# A nanobody against an HMA domain-containing protein

The starting design was a 122-residue nanobody set against helices, strands and loops of its target, an HMA domain-containing protein.

Target sequence: MKNIILILMVSFLGLSMNAQEVKKNKNAQYTIEVNGNCKQCQKRIQKAALSVSGVKQASWSIETHRLKFILNEEKNTVVNVEKAIAKVGHDTEAVKANINDYDNLHTCCKYER

Starting nanobody: QVQLQESGGGLVQPGGSLRLSCAASGFTFGIAYMYWVRQAPGEGREWVSVITSRSGSTYYADSVKGRFTIARDNVKNTLYLLMDSLKSDDTAVYYCAALAPDGGSPAYFHHWGQGTQVTVSS

Co-folded model of the target and the binder:
């Protein structure tokens, strides 16, 4: 029983890993929510996203609070984009800016959190 | 459609351990970035941990680093958070969240579960 399970797992792991594994996309498109309220926020958020290696385009809408970006997944991850934005004071959907980084924003950029 | 269901929360004493689980369905689990996020009473949501697509890299908030372990089982479509050395400051509702690459939708958001309560109290 143990040997049968092991043999089956080895066979399926080989096929399953190849069949289940999604190749990293050099041009993966993501849309995430990022808090902010002004043109200074737009510039800061986009600059932070573009500073992450592998981010090719980044556009944040003041109106919708959505950041669209293109990421080369071979070079970086979405979480590192979110961390970079949070580091400059802007909350993302899953990564919250530290209070010190938020407090360093200009008054006009202090969104409700 | 997309469903994320957390379980494993409860009451535990300081220094104790818990394992949270998040059962996922309705999407391709293996391509998603999977997150744990928590919300303490009277506070906003706080990022806890993320595991990237597949069995990728893990990342932790400084407040939980070294005490919490995120893991995923891509066969069972289940996300885990192993919590050790729990403190009263860890008391919160813990949410499972998923972010998949945008397939062309302009209104893409993280998918969120309902949350599971973790209470650390003597």
């Amino acid at each position: 029983m143990k040997n049968i399970i092991l043999i089956l797992m080895v066979s399926f792991l080989g096929l399953s890993m190849n069949a289940q594994e999604v190749k990293k996309n050099k041009n993966a498109q993501y849309t995430i929510e990022v808090n902010g309220n002004c043109k200074q926020c737009q510039k800061r958020i986009q600059k932070a996203a573009l500073s992450v290696s592998g981010v090719k385009q980044a556009s944040w809408s003041i109106e919708t609070h959505r950041l669209k970006f293109i990421l080369n997944e071979e070079k970086n991850t979405v979480v590192n984009v979110e961390k970079a934005i949070a580091k400059v004071g802007h909350d993302t959907e899953a990564v919250k800016a530290n209070i010190n980084d938020y407090d360093n924003l200009h008054t006009c950029c202090k969104y409700e959190r | 459609q997309v469903q994320l269901q957390e379980s494993g929360g409860g009451l535990v004493q300081p220094g104790g351990s818990l394992r949270l689980s998040c059962a996922a369905s309705g999407f391709t689990f293996g391509i998603a970035y999977m997150y744990w996020v928590r919300q303490a009473p009277g506070e906003g949501r706080e990022w806890v941990s993320v595991i990237t697509s597949r069995s990728g890299s893990t990342y932790y908030a400084d407040s939980v680093k070294g005490r919490f372990t995120i893991a995923r089982d891509n066969v069972k479509n289940t996300l885990y958070l192993l919590m050790d050395s729990l403190k009263s400051d860890d008391t919160a509702v813990y949410y499972c969240a998923a972010l998949a690459p945008d397939g062309g939708s302009p209104a893409y958001f993280h998918h969120w579960g309902q949350g599971t309560q973790v209470t650390v109290s003597s």

All structures and outcomes here were computed, and remain plausible predictions that no experiment has checked. Numbering runs sequentially along each chain, without an antibody scheme.

The nanobody's Y33 (CDR1) and L99 (CDR3) rested on target Y30 and V78, while framework W47 joined V50 and Y59 (CDR2) around target V79. Two of the target's acidic residues made hydrogen bonds, E82 with the binder's Y35 (CDR1) and E93 with its H110 (CDR3). This design was the first reference, meaning the best design so far, from which each mutant was made and against which it was judged.

## 1. L99F + A100M + P101H + D102H

This CDR3 rewrite was predicted to bind far worse. Of the four residues, only L99 had steadily touched the target, at Y30 and V78. The mutant could not be placed reliably, so crowding by the larger side chains was only a possible cause.

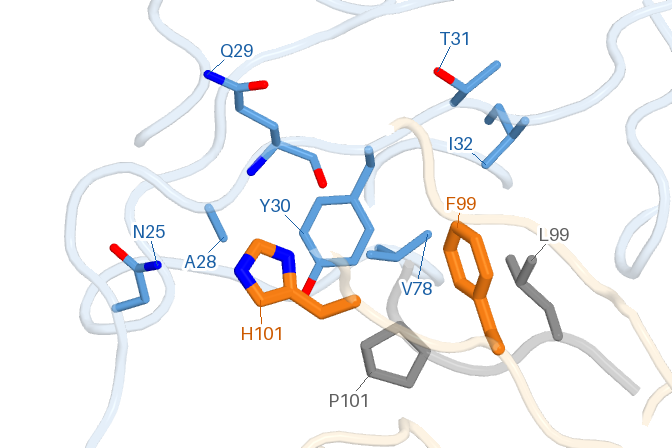
L99F and P101H near target Y30 and V78, with old side chains gray, new ones orange and target residues blue. Only one of the repeated predictions is pictured each time, with dashes for its possible hydrogen bonds; a bond that most other predictions lack is treated as absent in the text.

## 2. Y35L + T52L + R54Y + H110L

These mutations were expected to hurt greatly, and left the binding position uncertain. Leucines could not supply the hydrogen bonds that Y35 and H110 had made to target E82 and E93. However, T52 and R54 had also touched the target, at T77 and K24, so blame could not be assigned.

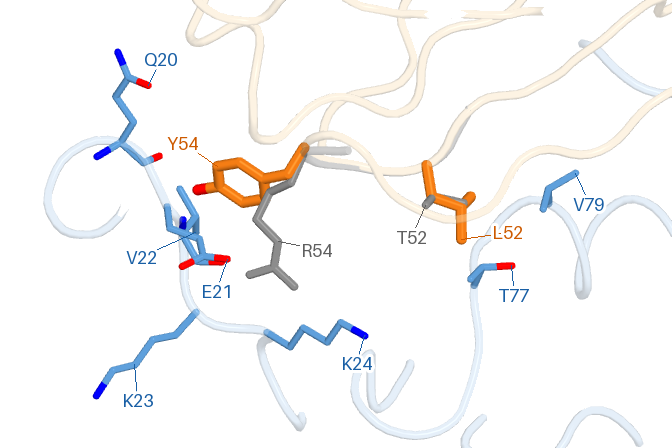
R54Y and T52L laid onto the earlier pose, near target K24 and T77.

## 3. P106A

This CDR3 mutation was predicted to be harmless but no improvement, and was not kept. The proline had lacked a steady partner, and alanine merely grazed target Q29. A new hydrogen bond from binder R45 to the backbone of target E93 brought no evident gain.

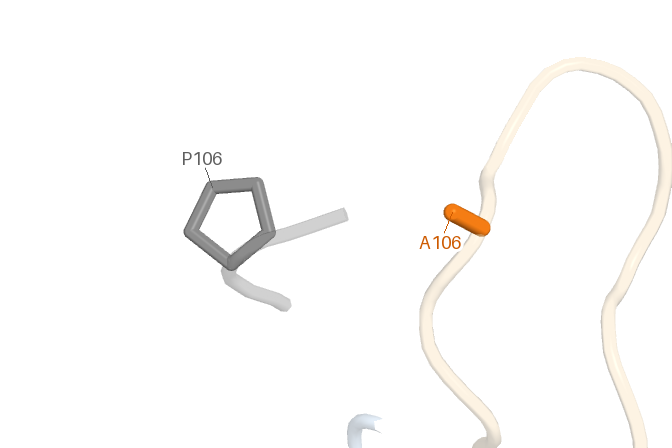
P106A, with the old binder laid onto the new pose and no target residue close enough to draw.

## 4. Y35F + Y59F + D102N + F109M

The modelled interface deteriorated sharply, and no dependable arrangement emerged. Y35F removed the hydroxyl that had bonded to target E82, a plausible cost, but the binder's contacts with target V79 (through Y59) and R66 (through F109) were also at stake.

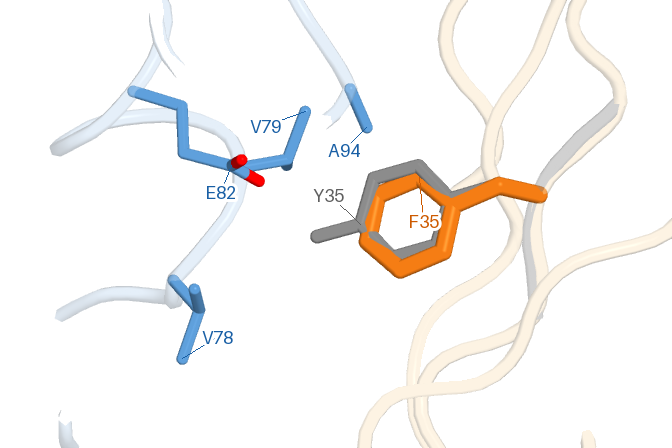
Y35F laid onto the earlier pose, near target E82 and A94.

## 5. Y35Q + T52D + Y108L + H110T

This set was predicted to be very harmful, again without a trustworthy structure. Y108 had only brushed target T31, and T52 had met target T77. As in mutant 2, both partners of target E82 and E93 were replaced. Smaller polar residues may have failed to reach them, although no mutation was tested separately.

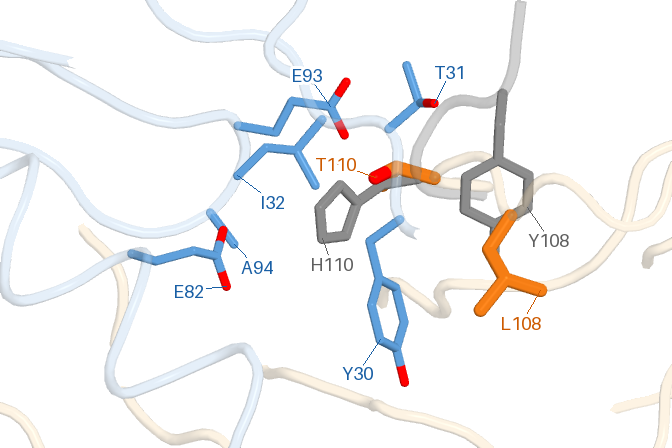
H110T and Y108L laid onto the earlier pose, near target T31, E82 and E93.

## 6. A107S + H110Y

This CDR3 pair was predicted to bind far better and became the reference. Where alanine had made no steady contact, S107 hydrogen-bonded to the backbone of target Q29 and T31 and to the T31 side chain. Y110 exchanged histidine's bond to target E93 for one to E82, and lay against target I32, E82, E93 and A94.

The nanobody shifted, its Y33 gaining a hydrogen bond to target E73 while R54 and Y59 left target K24 and V79. Serine probably suited a close approach to the strand, and the larger ring probably covered more surface, but their shares were not separated.

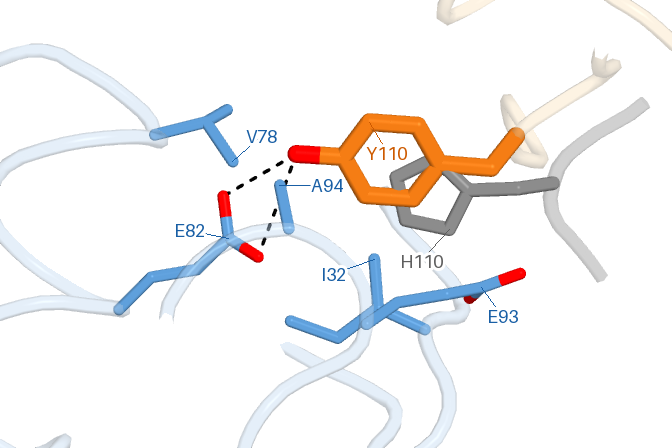
H110Y among target I32, E82, E93 and A94.

## 7. T28G + S107Y

These mutations were expected to hurt. Binder position 28 had no steady contact before or after. Y107 spread over target Q29, Y30, T31 and K68 but lost serine's hydrogen bonds, suggesting that broader contact was a poor substitute for polar pairing with the strand.

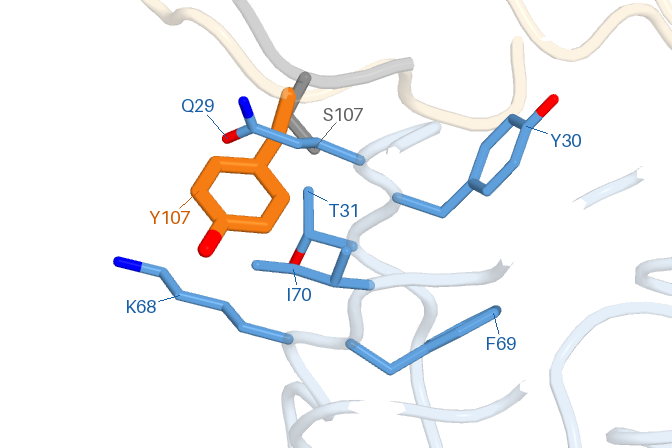
S107Y beside target Q29, Y30, T31 and K68.

## 8. R54T

The modelled interface held about level, and the reference stood. Arginine had leaned on target V22, which the shorter threonine hardly reached. Neither its charge nor that contact appeared to offer much net benefit.

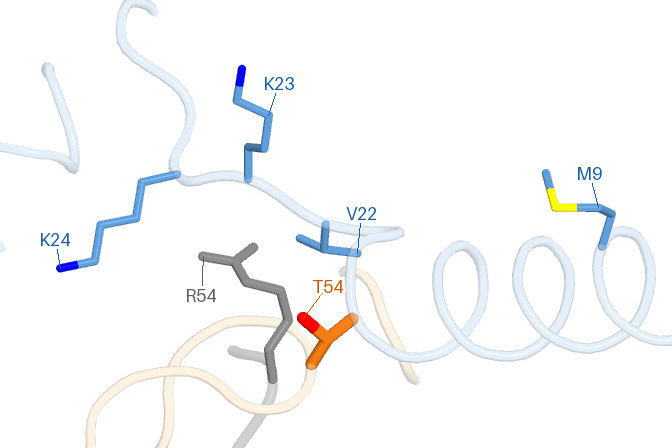
R54T near target V22, K23 and K24.

## 9. Y110D

This single mutation was predicted to be severely harmful. Aspartate kept none of tyrosine's contacts with target I32, E82, E93 and A94. The nanobody shifted, and its S107 lost the bond to the target T31 backbone. A short carboxylate probably both left the nonpolar surface uncovered and was repelled by the two glutamates.

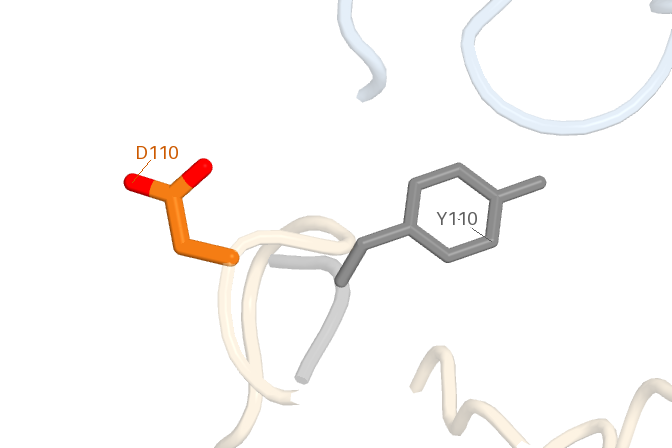
Y110D, with the old binder laid onto the new pose and no target residue within drawing range.

## 10. G30Y

This CDR1 mutation was expected neither to help nor to hurt, and was set aside. Unlike glycine, tyrosine reached target V22. Binder Y59 regained target V79, but binder Y33 lost its bond to target E73, so gains and losses may have cancelled.

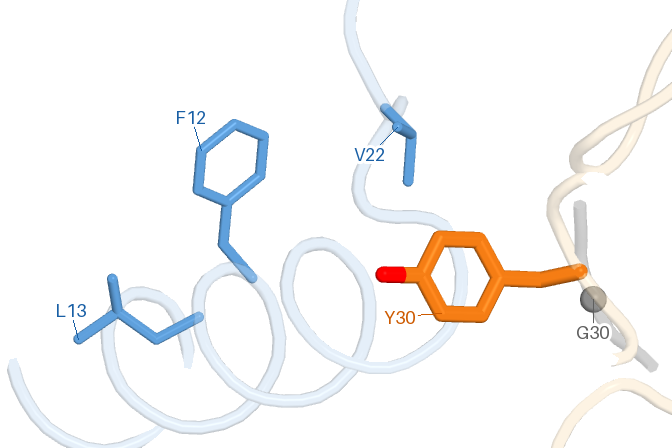
G30Y near target F12, L13 and V22.

## 11. F29S + A100P + P106S + S107R

The mutant was predicted to bind much worse. Binder positions 29, 100 and 106 made at most glancing contacts before or after, whereas R107 lost all of serine's. In the shifted complex, binder Y108 also lost its backbone pairing with target Q29. Arginine's bulk or the relocated proline may have pulled CDR3 off the strand.

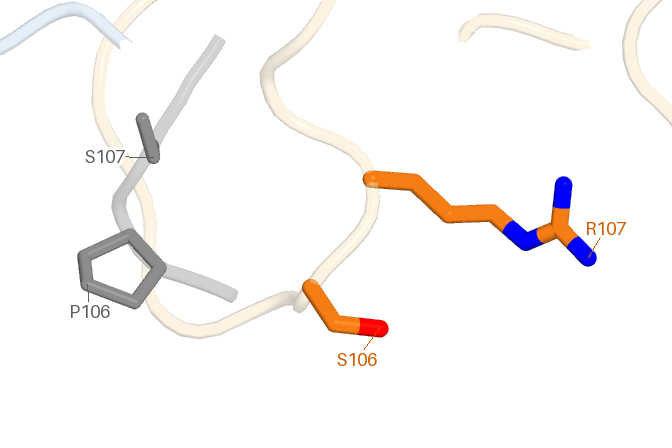
S107R and P106S, with the old binder laid onto the new pose and no target residue near enough to show.

## 12. S107E

The modelled interface deteriorated. Glutamate kept a hydrogen bond to target T31 and added a salt bridge to target K68, but the nanobody moved and serine's bonds to the target backbone disappeared. Every larger replacement at 107 had lost those bonds, which pointed to a need for a small hydroxyl side chain.

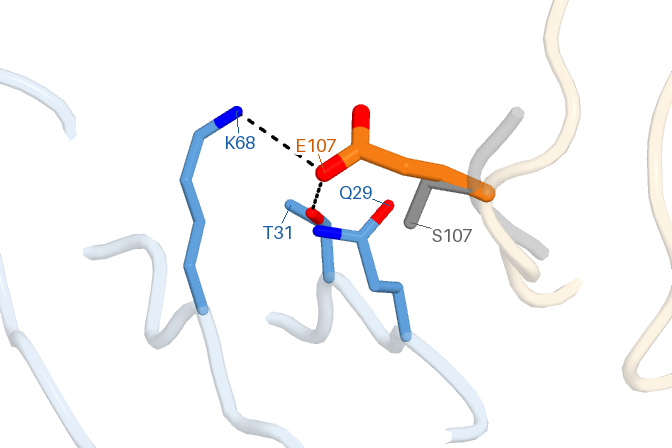
S107E near target Q29, T31 and K68, with the old binder laid onto the new pose.

## 13. S53Q + R54M + F109Y + Y110F

Together these mutations were predicted to be helpful, and all four entered the reference. Q53 newly skimmed target E73, while M54 and Y109 kept their predecessors' contacts with target V22 and T31. F110 stayed on target I32, E93 and A94 without tyrosine's bond to E82. As the nanobody resettled, its Y33 gained contact with target Y30 and its Y35 with target E82. The benefit may have come from this repacking.

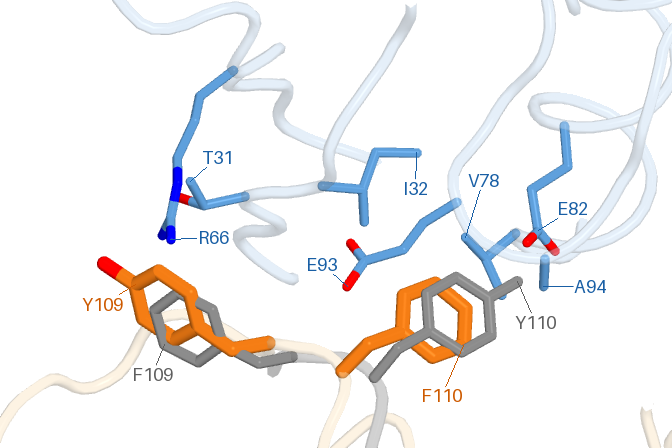
Y110F and F109Y near target T31, I32, E82 and E93.

## 14. Y33R + F110L

This pair was expected to hurt badly, and gave no reliable complex. Y33 had covered target Y30 and V78, and F110 had covered target I32, E93 and A94. Either a charge at the first, largely nonpolar patch or a smaller side chain at the second could have been responsible.

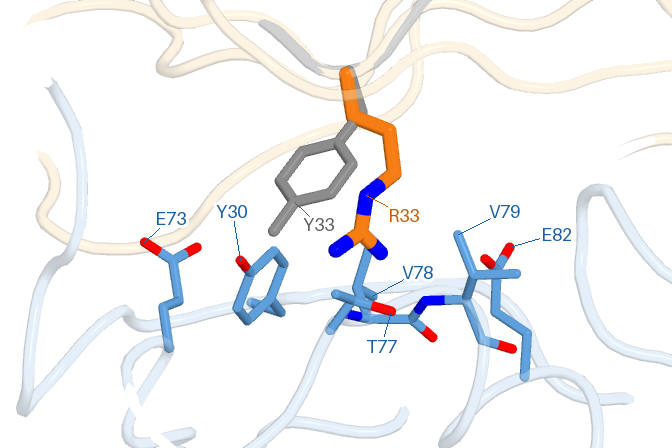
Y33R laid onto the earlier pose, near target Y30, E73 and V78.

## 15. M54R + F110Y

The double reversion was predicted to bind far worse. R54 touched target Q20 as well as V22, and Y110 recovered its bond to target E82. Yet binder Y35 and Y59 no longer lay snugly against target E82 and V79, so the added contacts may have come at their neighbors' expense.

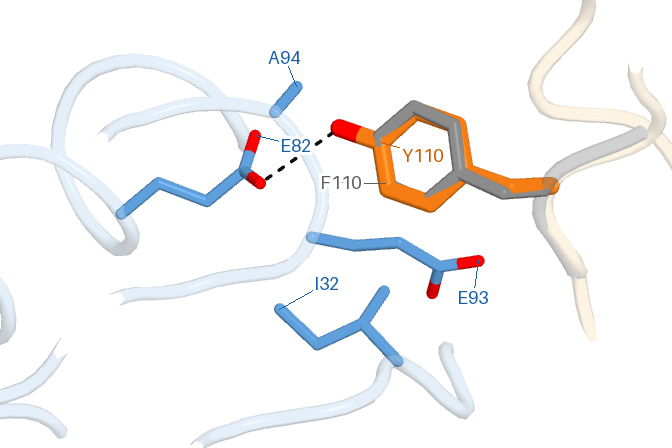
F110Y among target I32, E82, E93 and A94.

## 16. F110Y

Alone, this reversion was predicted to be harmful. The hydroxyl again bonded to target E82, while binder Y33 and Y35 lost their close fit against target Y30 and E82. Phenylalanine apparently let these other rings settle better. The greater loss in mutant 15 implied that methionine was also preferable to arginine at binder position 54.

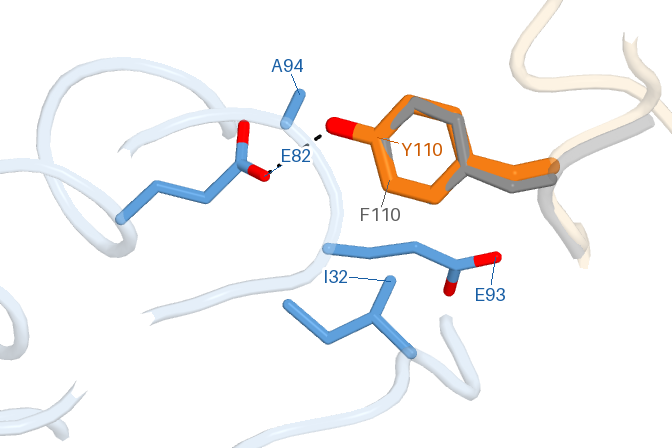
F110Y beside target I32, E82, E93 and A94.

## 17. F29A

The modelled interface improved, and this mutant became the reference. Neither side chain steadily touched the target, so the effect was presumably indirect, perhaps through the shape of CDR1. The nanobody shifted: its W47 regained target V79 and formed a backbone-to-backbone hydrogen bond with target A94, while its M54 moved from target V22 to K23.

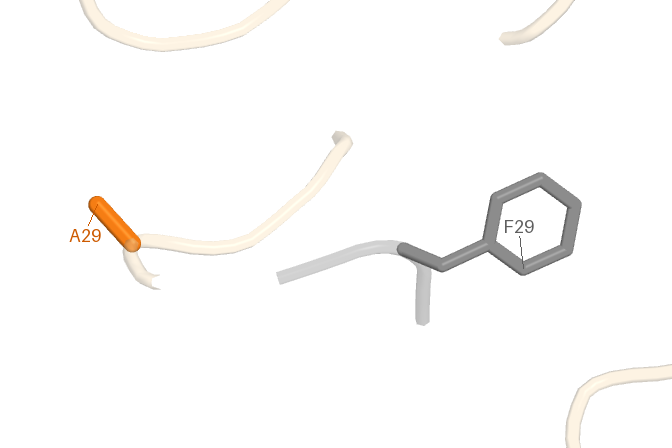
F29A, with the old binder laid onto the new pose and no target residue close enough to draw.

## The resulting design

Mutant 17 was the best overall, and was predicted to bind far better than the start. It carried F29A + S53Q + R54M + A107S + F109Y + H110F.

Final nanobody: QVQLQESGGGLVQPGGSLRLSCAASGFTAGIAYMYWVRQAPGEGREWVSVITQMSGSTYYADSVKGRFTIARDNVKNTLYLLMDSLKSDDTAVYYCAALAPDGGSPSYYFHWGQGTQVTVSS

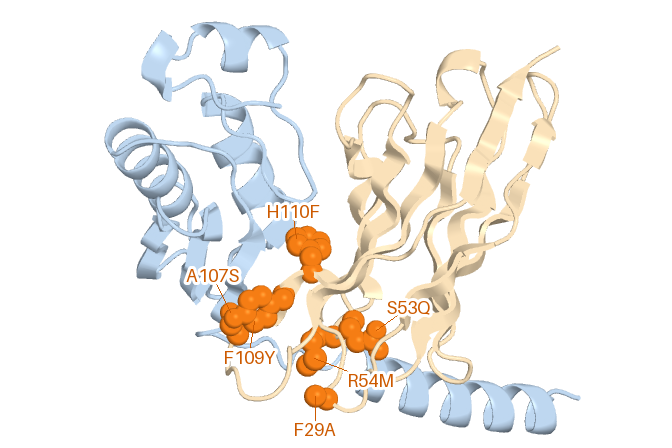
The final complex, with the target pale blue, the binder pale orange and side chains that differ from the start as orange spheres.

## What the target wanted

The predictions favored a CDR3 lying along the target's Q29 to T31 strand, with a small hydroxyl residue, serine, at binder position 107 and backbone pairing through Y108. At binder position 110 they favored an aromatic ring over target I32, E82, E93 and A94, with phenylalanine ahead of tyrosine.

The remaining core was inherited, and its residues were never varied singly. Binder Y33 and Y35 combined ring contacts with hydrogen bonds to target E73 and E82, while the hydrophobic W47, V50 and L99 covered target V78 and V79. Outside this core, the predictions preferred alanine at binder position 29 and, less directly, methionine at 54.

They argued against large or charged residues at 107, aspartate at 110, and combined mutations that disturbed binder Y33, Y35 or L99. An added hydrogen bond or salt bridge did not pay when backbone bonds or neighboring aromatic contacts were lost with it.